# Nanobody substitutions against an archaeal SRP19

A surface rich in lysine and arginine poses an awkward chemical problem: its long, charged side chains are mobile and well solvated, and a binder must repay the cost of ordering them and displacing their water. The site here, spanning helices and loops of the signal recognition particle 19 kDa protein (SRP19) from Euryarchaeota, mixed such residues with small polar and aliphatic ones.

Target sequence: MKTIIWPVYIDSKKSRKEGRKIPKKEAVSSPSLSDISRAARKLNLSPKTENNKSFPGSWYDNSGRVIVERGEISKREILLKISNMIKGTRS

Starting nanobody (VHH, 122 residues): QVQLQESGGGLVQPGGSLRLSCSASGSTSSLFVMGWYRQALGKQRELVANINSNGNTNYIDSVKGRFTISRDNAKNMVYLQMNSLKPEDTAVYFCNALDLGLRPGRLVKDYWGQGTQVTVSS

Predicted structure:
Amino acid sequence: MKTIIWPVYIDSKKSRKEGRKIPKKEAVSSPSLSDISRAARKLNLSPKTENNKSFPGSWYDNSGRVIVERGEISKREILLKISNMIKGTRS
Amino acid sequence: QVQLQESGGGLVQPGGSLRLSCSASGSTSSLFVMGWYRQALGKQRELVANINSNGNTNYIDSVKGRFTISRDNAKNMVYLQMNSLKPEDTAVYFCNALDLGLRPGRLVKDYWGQGTQVTVSS
Repeated sequence: MKTIIWPVYIDSKKSRKEGRKIPKKEAVSSPSLSDISRAARKLNLSPKTENNKSFPGSWYDNSGRVIVERGEISKREILLKISNMIKGTRS
Repeated sequence: QVQLQESGGGLVQPGGSLRLSCSASGSTSSLFVMGWYRQALGKQRELVANINSNGNTNYIDSVKGRFTISRDNAKNMVYLQMNSLKPEDTAVYFCNALDLGLRPGRLVKDYWGQGTQVTVSS
């Protein structure tokens, strides 16, 4: 099962109205595509990066996105794990 | 909490084979992903291959078709079969185990072995 991960989903500097999908305290500041892809690869999620894509509702953002292979892990858990992984790397 | 011990490194001629083994001990019940990284002299450590508890594997492009990662969950072992070795594969190989923290808010923690030298030279 493929899942699209937009940087806004886990960005602590974005509101839920802007697209954040996890609690602010679980999110990470200004995640890059590189941060997300690296975390996803370490989590064994087979990431694919697509640059120059815009999140619906923020089409001017042009943030890009990462597509991952979701096995047994729910979409929400994937977001939490990726955010947690990026936080661990930055510590 | 978790100790990783590698074995199987050594000196081999181009085209040869080596099998790396990694034993995980300690509080291993939460480990989700195990794998191998390598670091050549003067280079950054890079992922080579990893494998999750369900057997799903991931490889970097330069080793696909030549390296095979496998896992024995009952023995807490991960293996890297390395065939058709090239001088470019020369590096210190590190075992890695990733504790994903199954609850929200737990940080991901990884564990590393000491490394084993693989040298491919004529």

All structures and binding effects below were predicted by a model, and none is an experimental finding. Numbering is sequential along each chain and follows no antibody scheme. Substitutions were always made in the nanobody, and each design was compared with the reference, meaning the best design up to that point.

## 1. N50R/L98S

Asn50 in CDR2 became arginine and Leu98 in CDR3 became serine. Their original contacts were unknown, because the starting nanobody could not be placed reliably on the target. Predicted binding was weaker, and both substitutions were dropped. The variant's placement was also uncertain, leaving no structural explanation.

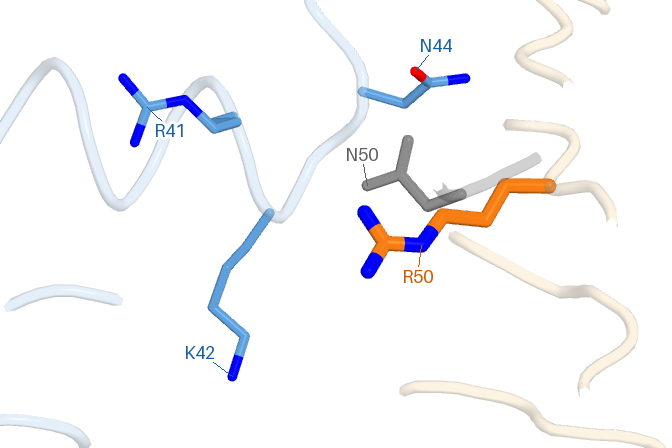
N50R near target Arg41, Lys42 and Asn44, with the old side chain in gray, the new one in orange and target residues in blue. These views use one predicted model apiece and draw its polar contacts as dashes; some don't hold up in repeat predictions, and the text doesn't count them.

## 2. N58E

Asn58 in CDR2, likewise without assignable contacts, became glutamate. Computed binding went up, and this design became the reference. Glu58 formed a salt bridge with target Arg41, suggesting that a complementary charge helped to locate the nanobody on this basic surface.

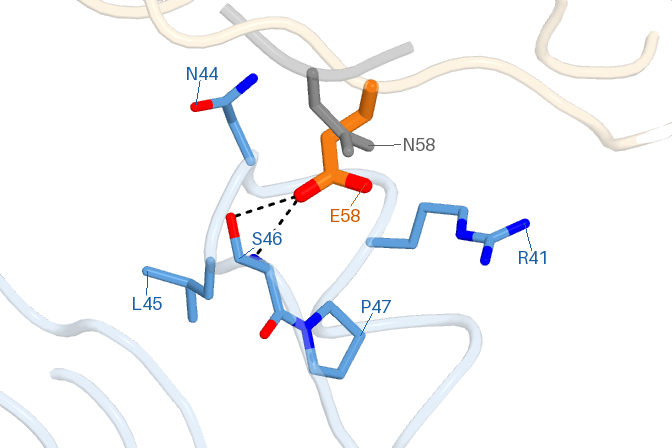
N58E with target Arg41, Asn44 and Ser46.

## 3. G105N

Asparagine replaced Gly105, a CDR3 residue with no persistent target contact. The modelled interface deteriorated, so glycine stayed. The binding mode became uncertain, and the contacts did not reveal why.

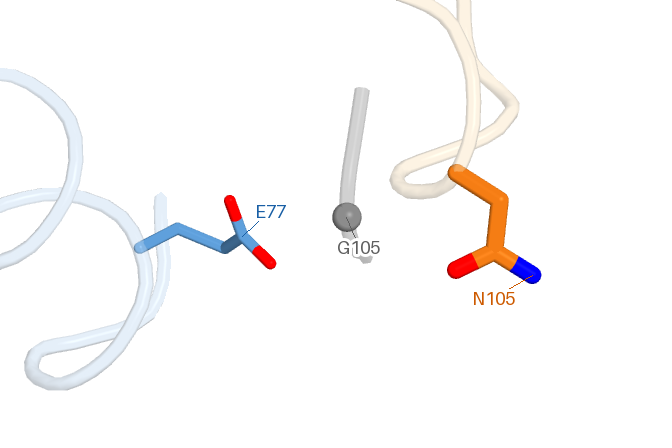
G105N overlaid on the reference pose, beside target Glu77.

## 4. V108L

Val108 in CDR3, which rested against target Lys81, became leucine. Computed binding went down sharply, and valine was retained. No dependable placement remained. Leucine is just as nonpolar but longer and branched farther from the backbone, so shape was the likely problem.

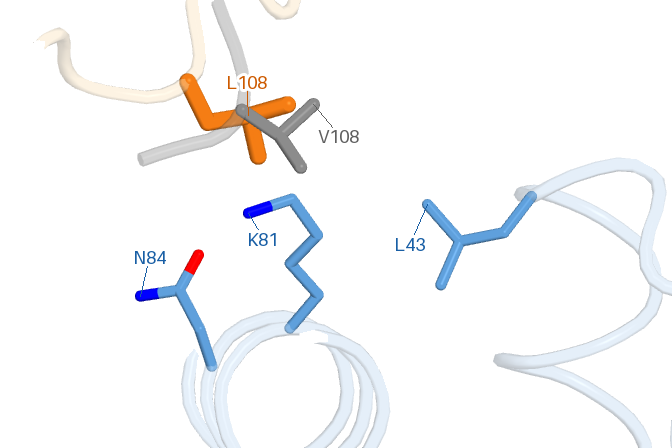
V108L overlaid on the reference pose, with target Leu43, Lys81 and Asn84.

## 5. F32Y/D110E

Phe32 in CDR1 became tyrosine and Asp110 in CDR3 became glutamate; neither had engaged the target consistently. The pair was predicted to be advantageous and entered the reference. Tyr32 grazed target Ile73, Glu110 formed a salt bridge with target Lys42, and nanobody Asn56 gained a hydrogen bond to target Asn44. Glutamate's extra methylene may have brought the charge within reach, although neither substitution was tested alone.

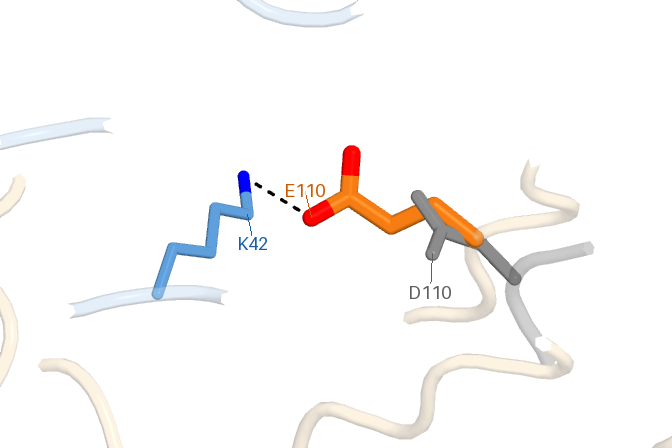
D110E with target Lys42.

## 6. L107N

Leu107 in CDR3, lying against target Asn84, became asparagine. Predicted binding was essentially unchanged, and the reference stood. Asn107 kept the contact and added a hydrogen bond to Asn84, which perhaps only repaid the cost of desolvating the amides.

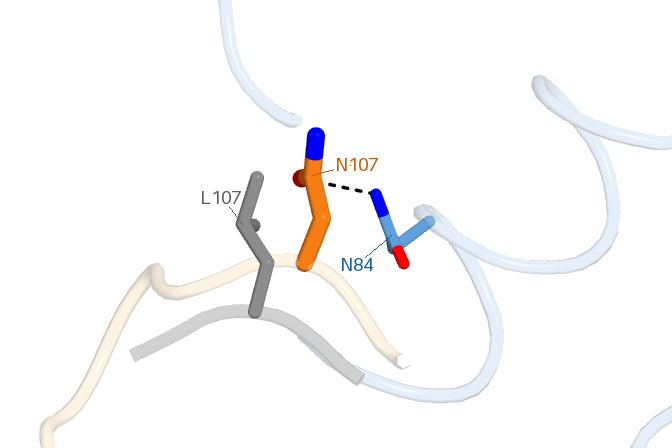
L107N with target Asn84.

## 7. L100R

Leu100 in CDR3 leaned on target Lys81 and hydrogen-bonded to it through the nanobody backbone. Its replacement by arginine was predicted to be tolerated, without a gain, and was not adopted. Arg100 preserved the backbone bond and formed a salt bridge with target Glu77, but the packing on Lys81 disappeared, as did the backbone bond from nanobody Arg106 to that lysine. These changes may have cancelled out.

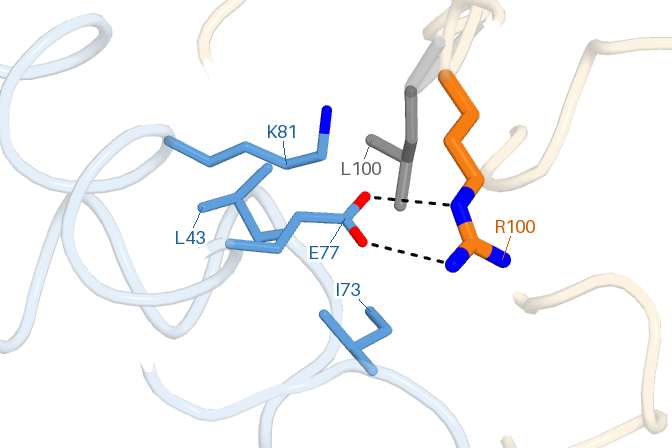
L100R with target Leu43, Ile73, Glu77 and Lys81.

## 8. Y32M/V33L

In CDR1, Tyr32 became methionine and Val33 became leucine. The tyrosine had brushed target Ile73, while the valine sat against target Asn44. Predicted binding was much weaker, and the pair was discarded. The complex no longer had a well-defined arrangement. Crowding at Asn44 or loss of the aromatic ring could have been responsible.

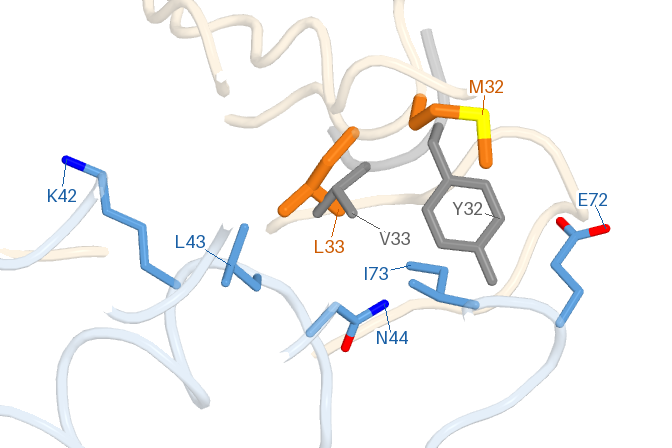
Y32M/V33L with target Leu43, Asn44, Glu72 and Ile73.

## 9. L100D

Aspartate replaced Leu100, which still met target Lys81 through both packing and a backbone hydrogen bond. Computed binding stayed about level, and leucine was kept. Asp100 made no lasting target contact, and nanobody Asn56 lost a hydrogen bond to target Asn44. The contacts did not explain why these losses cost so little.

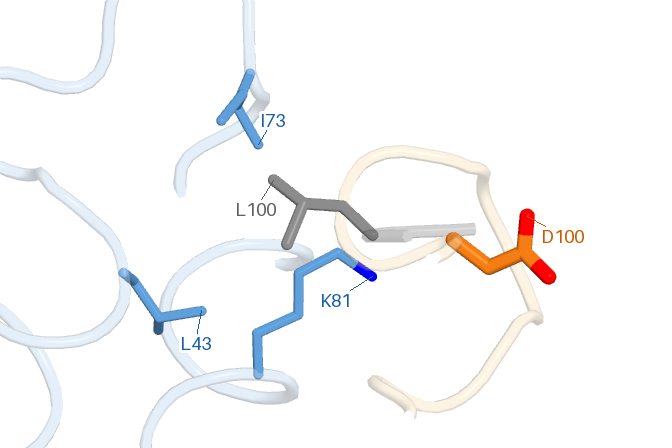
L100D with target Leu43, Ile73 and Lys81.

## 10. R106S

Arg106 in CDR3, whose backbone hydrogen-bonded to target Lys81, became serine. The modelled interface improved, and the substitution was carried forward. Ser106 made the same backbone bond. The benefit may have come from removing a flexible, positive side chain that had no partner and lay near a target lysine.

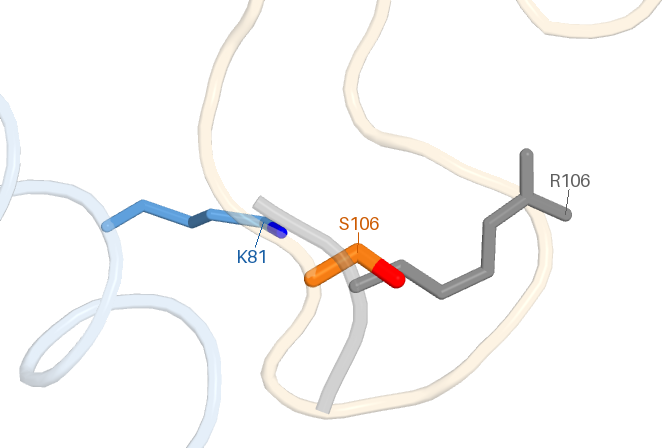
R106S with target Lys81.

## 11. N50Q

Asn50 in CDR2 hydrogen-bonded to the backbone of target Arg41 and Lys42, and both bonded to and pressed against target Asn44. Lengthening it to glutamine was predicted to be severely damaging, so asparagine remained. Gln50 kept the Arg41 and Asn44 interactions but lost the Lys42 bond. Nanobody Asn52 also lost its bond to Asn44, and Glu58 its packing against target Ser46. The extra methylene probably disturbed a closely fitted polar network.

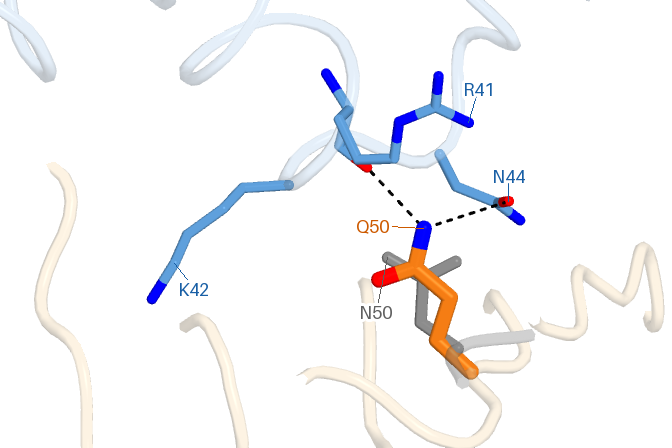
N50Q with target Arg41, Lys42 and Asn44.

## 12. N56K

Asn56 in CDR2, which hydrogen-bonded to target Asn44 through backbone and side chain, became lysine. Predicted binding was stronger, giving a new reference. Lys56 kept the backbone bond and also bonded to the main chain of Asn44 and to target Ser46. A longer hydrogen-bond donor apparently suited this loop, despite the positive charges elsewhere on the site.

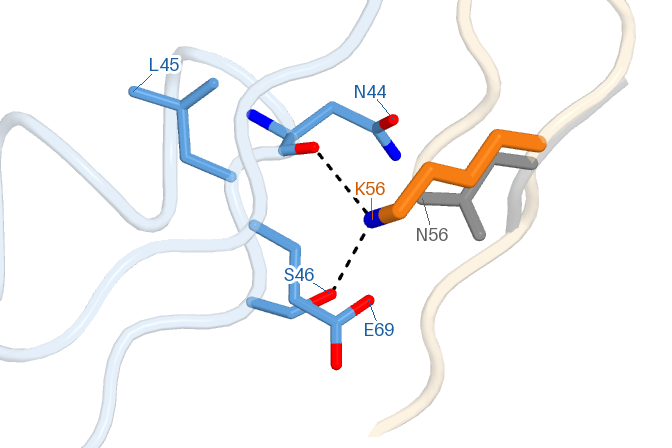
N56K with target Asn44, Leu45, Ser46 and Glu69.

## 13. L98R/L107Y

In CDR3, arginine replaced Leu98, which nestled against target Lys42 and Leu43, and tyrosine replaced Leu107, which contacted target Asn84. Computed binding went down steeply, and neither was kept. The model could not settle on a binding mode. Putting a positive charge into a nonpolar contact beside Lys42 was a plausible cause, but the bulky tyrosine could also have contributed.

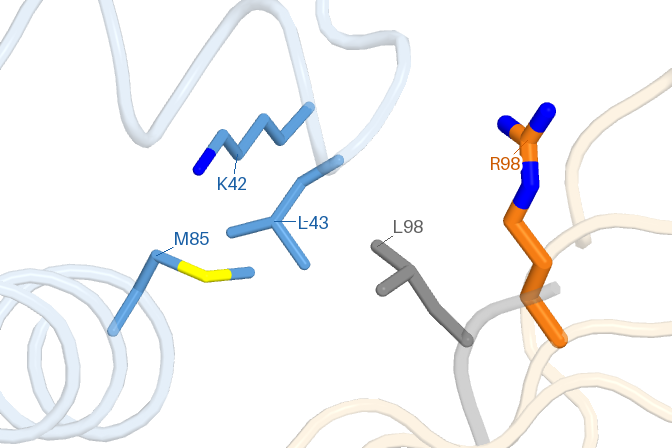
L98R with target Lys42, Leu43 and Met85.

## 14. N50Y

Tyrosine replaced Asn50, which in this reference bonded to the backbone of target Arg41 and both bonded to and lay against Asn44. The modelled interface deteriorated greatly, and the reference was unchanged. Tyr50 kept the Arg41 bond and touched both residues, but no longer hydrogen-bonded to Asn44.

On the nanobody, Tyr37 lost contact with target Lys42, Asn52 its bond to Asn44, and Glu58 its bond to the Ser46 backbone. New contacts from CDR3 Arg103 and Pro104 to target Lys81, and from Pro104 to Glu77, did not compensate. As with glutamine, a larger residue seemed to unseat its neighbors.

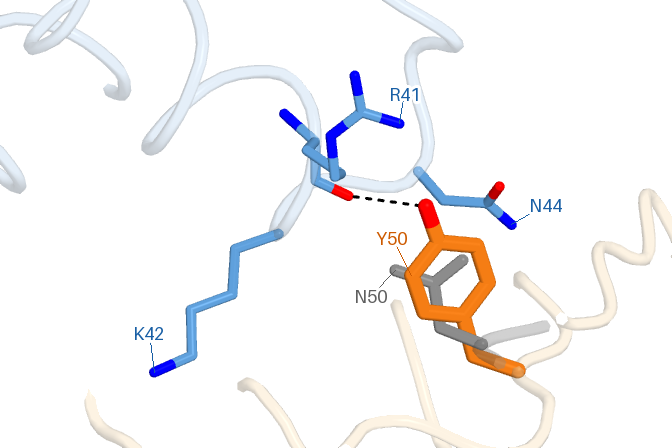
N50Y with target Arg41, Lys42 and Asn44.

## 15. L98A/L100Y

Leu98, in contact with target Lys42 and Leu43, became alanine, while Leu100, backbone-bonded to target Lys81, became tyrosine. Predicted binding was far weaker, and both leucines stayed. Ala98 fell out of contact. Tyr100 kept the backbone bond and lay against target Leu43, Ile73 and Lys81, and nanobody Lys56 gained a bond to target Asn44. Losing the Leu98 packing may have outweighed these additions, though the substitutions were not separated.

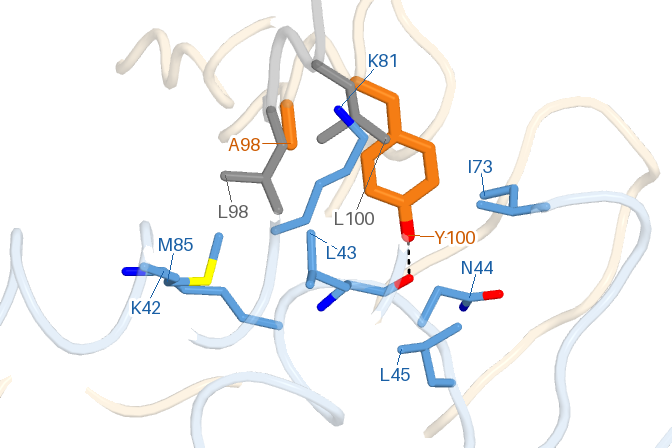
L98A/L100Y with target Lys42, Leu43, Ile73, Lys81 and Met85.

## 16. V108Q

Val108 sat against target Lys81 and Met85, with its backbone bonded to Asn84. Changing it to glutamine was predicted to be damaging, and the design was set aside. Gln108 touched all three and hydrogen-bonded to Asn84 and the Lys81 main chain, while nanobody Leu98 gained contact with Met85. However, the bond from its own backbone to Asn84 was gone. Together with V108L, this suggested a preference for a short, β-branched residue.

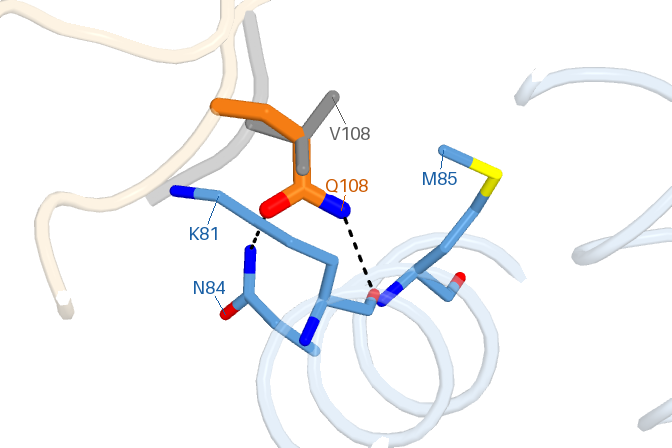
V108Q with target Lys81, Asn84 and Met85.

## 17. L100D

Aspartate again replaced Leu100, now in a reference carrying Ser106 and Lys56, where its backbone bonded to target Lys81. This time computed binding went down, and leucine was retained. Asp100 lay against Lys81 and formed a salt bridge with it, but the backbone bonds to that lysine from nanobody positions 100 and 106 were lost, along with the contact between Val33 and target Leu43. The ion pair may have drawn Lys81 away from a better arrangement. Comparison with design 9 suggested that the effect depended on the surrounding sequence.

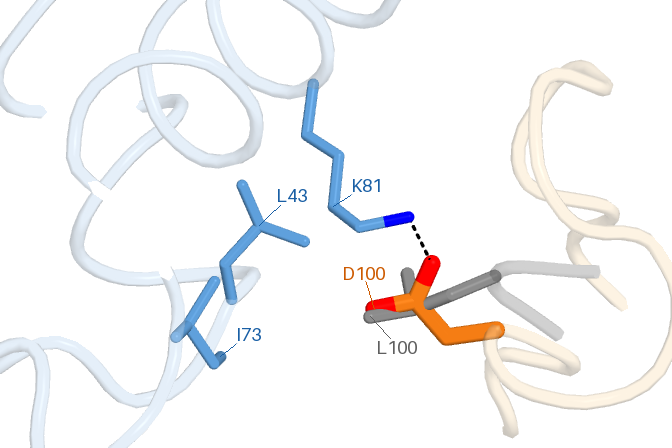
L100D with target Leu43, Ile73 and Lys81.

## 18. G105T/L107P

Gly105, by now backbone-bonded to target Glu77, became threonine, and Leu107, against target Asn84, became proline. Predicted binding was stronger, and both entered the reference. Thr105 only skimmed target Glu26, Leu80 and Lys81, and Pro107 only skimmed Asn84. Nearby, nanobody Arg103 and Pro104 gained backbone bonds to Lys81, and Pro104 settled against Glu77. Threonine and proline both restrict the backbone, so the pair may have shaped CDR3 to fit this helix; their individual contributions were unknown.

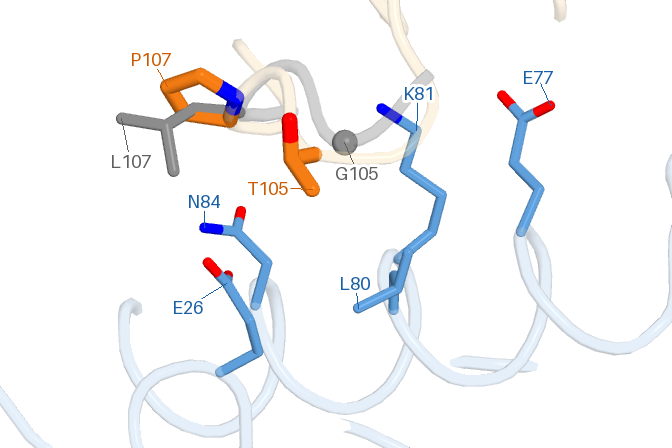
G105T/L107P with target Glu26, Glu77, Leu80, Lys81 and Asn84.

## 19. T105I

Thr105, in glancing contact with target Glu26, Leu80 and Lys81, became isoleucine. Computed binding hardly moved, and threonine was kept. Ile105 lightly touched Leu80 and Lys81 only. Both residues are β-branched, and the hydroxyl appeared to matter little.

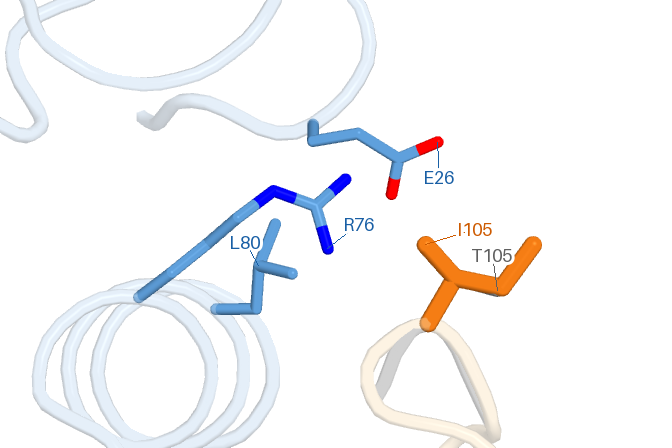
T105I with target Glu26, Arg76 and Leu80.

## The resulting nanobody

Design 18 was the best overall, carrying F32Y/N56K/N58E/G105T/R106S/L107P/D110E. Its predicted binding was far stronger than that of the start, and its interface was modelled with confidence.

Final sequence: QVQLQESGGGLVQPGGSLRLSCSASGSTSSLYVMGWYRQALGKQRELVANINSNGKTEYIDSVKGRFTISRDNAKNMVYLQMNSLKPEDTAVYFCNALDLGLRPTSPVKEYWGQGTQVTVSS

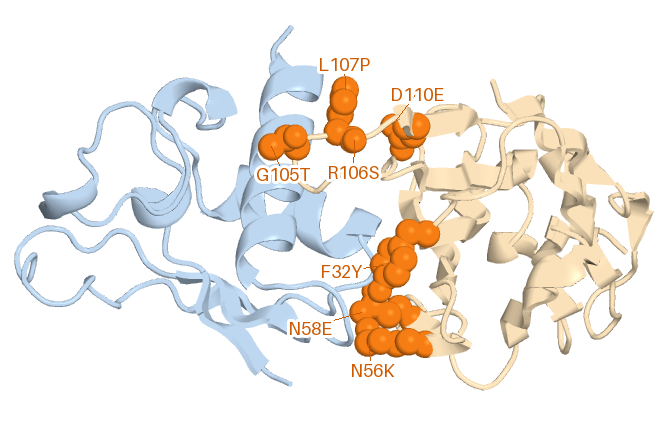
The final complex, with the target in pale blue, the nanobody in pale orange and side chains that differ from the start as orange spheres.

## What the predictions favored

At the target stretch from Arg41 to Ser46, the predictions favored closely fitted polar side chains in CDR2. Asn50 bonded to the Arg41 backbone and to Asn44, which also met nanobody Asn52 and Lys56. Lys56 and Glu58 bonded to target Ser46; the earlier salt bridge from Glu58 to Arg41 was absent from the final model. Nanobody Asn54 added a bond to target Glu72.

Around this network, they favored an acid long enough to reach target Lys42, supplied by Glu110, and nonpolar or aromatic packing. Nanobody Leu98 covered Lys42 and Leu43, Val33 met Leu43 and Asn44, and Tyr32 met Ile73. Framework Tyr37 and Leu47 lay against target Lys42 and Arg41, respectively.

At target Lys81, they favored backbone hydrogen bonds from CDR3 positions 100, 103, 104 and 106, with serine preferred to arginine at 106 and the Thr105/Pro107 pair in the loop. Compact Val108 fitted against target Lys81 and Met85 and bonded through its backbone to Asn84.

The substitutions to avoid were larger residues at 50 or 108, asparagine at 105 and, in the later sequence, aspartate at 100. Replacing Leu98 or the Tyr32/Val33 pair also looked risky, although those changes were only tested in combination. An added salt bridge or hydrogen bond brought no predicted gain when it displaced existing backbone bonds.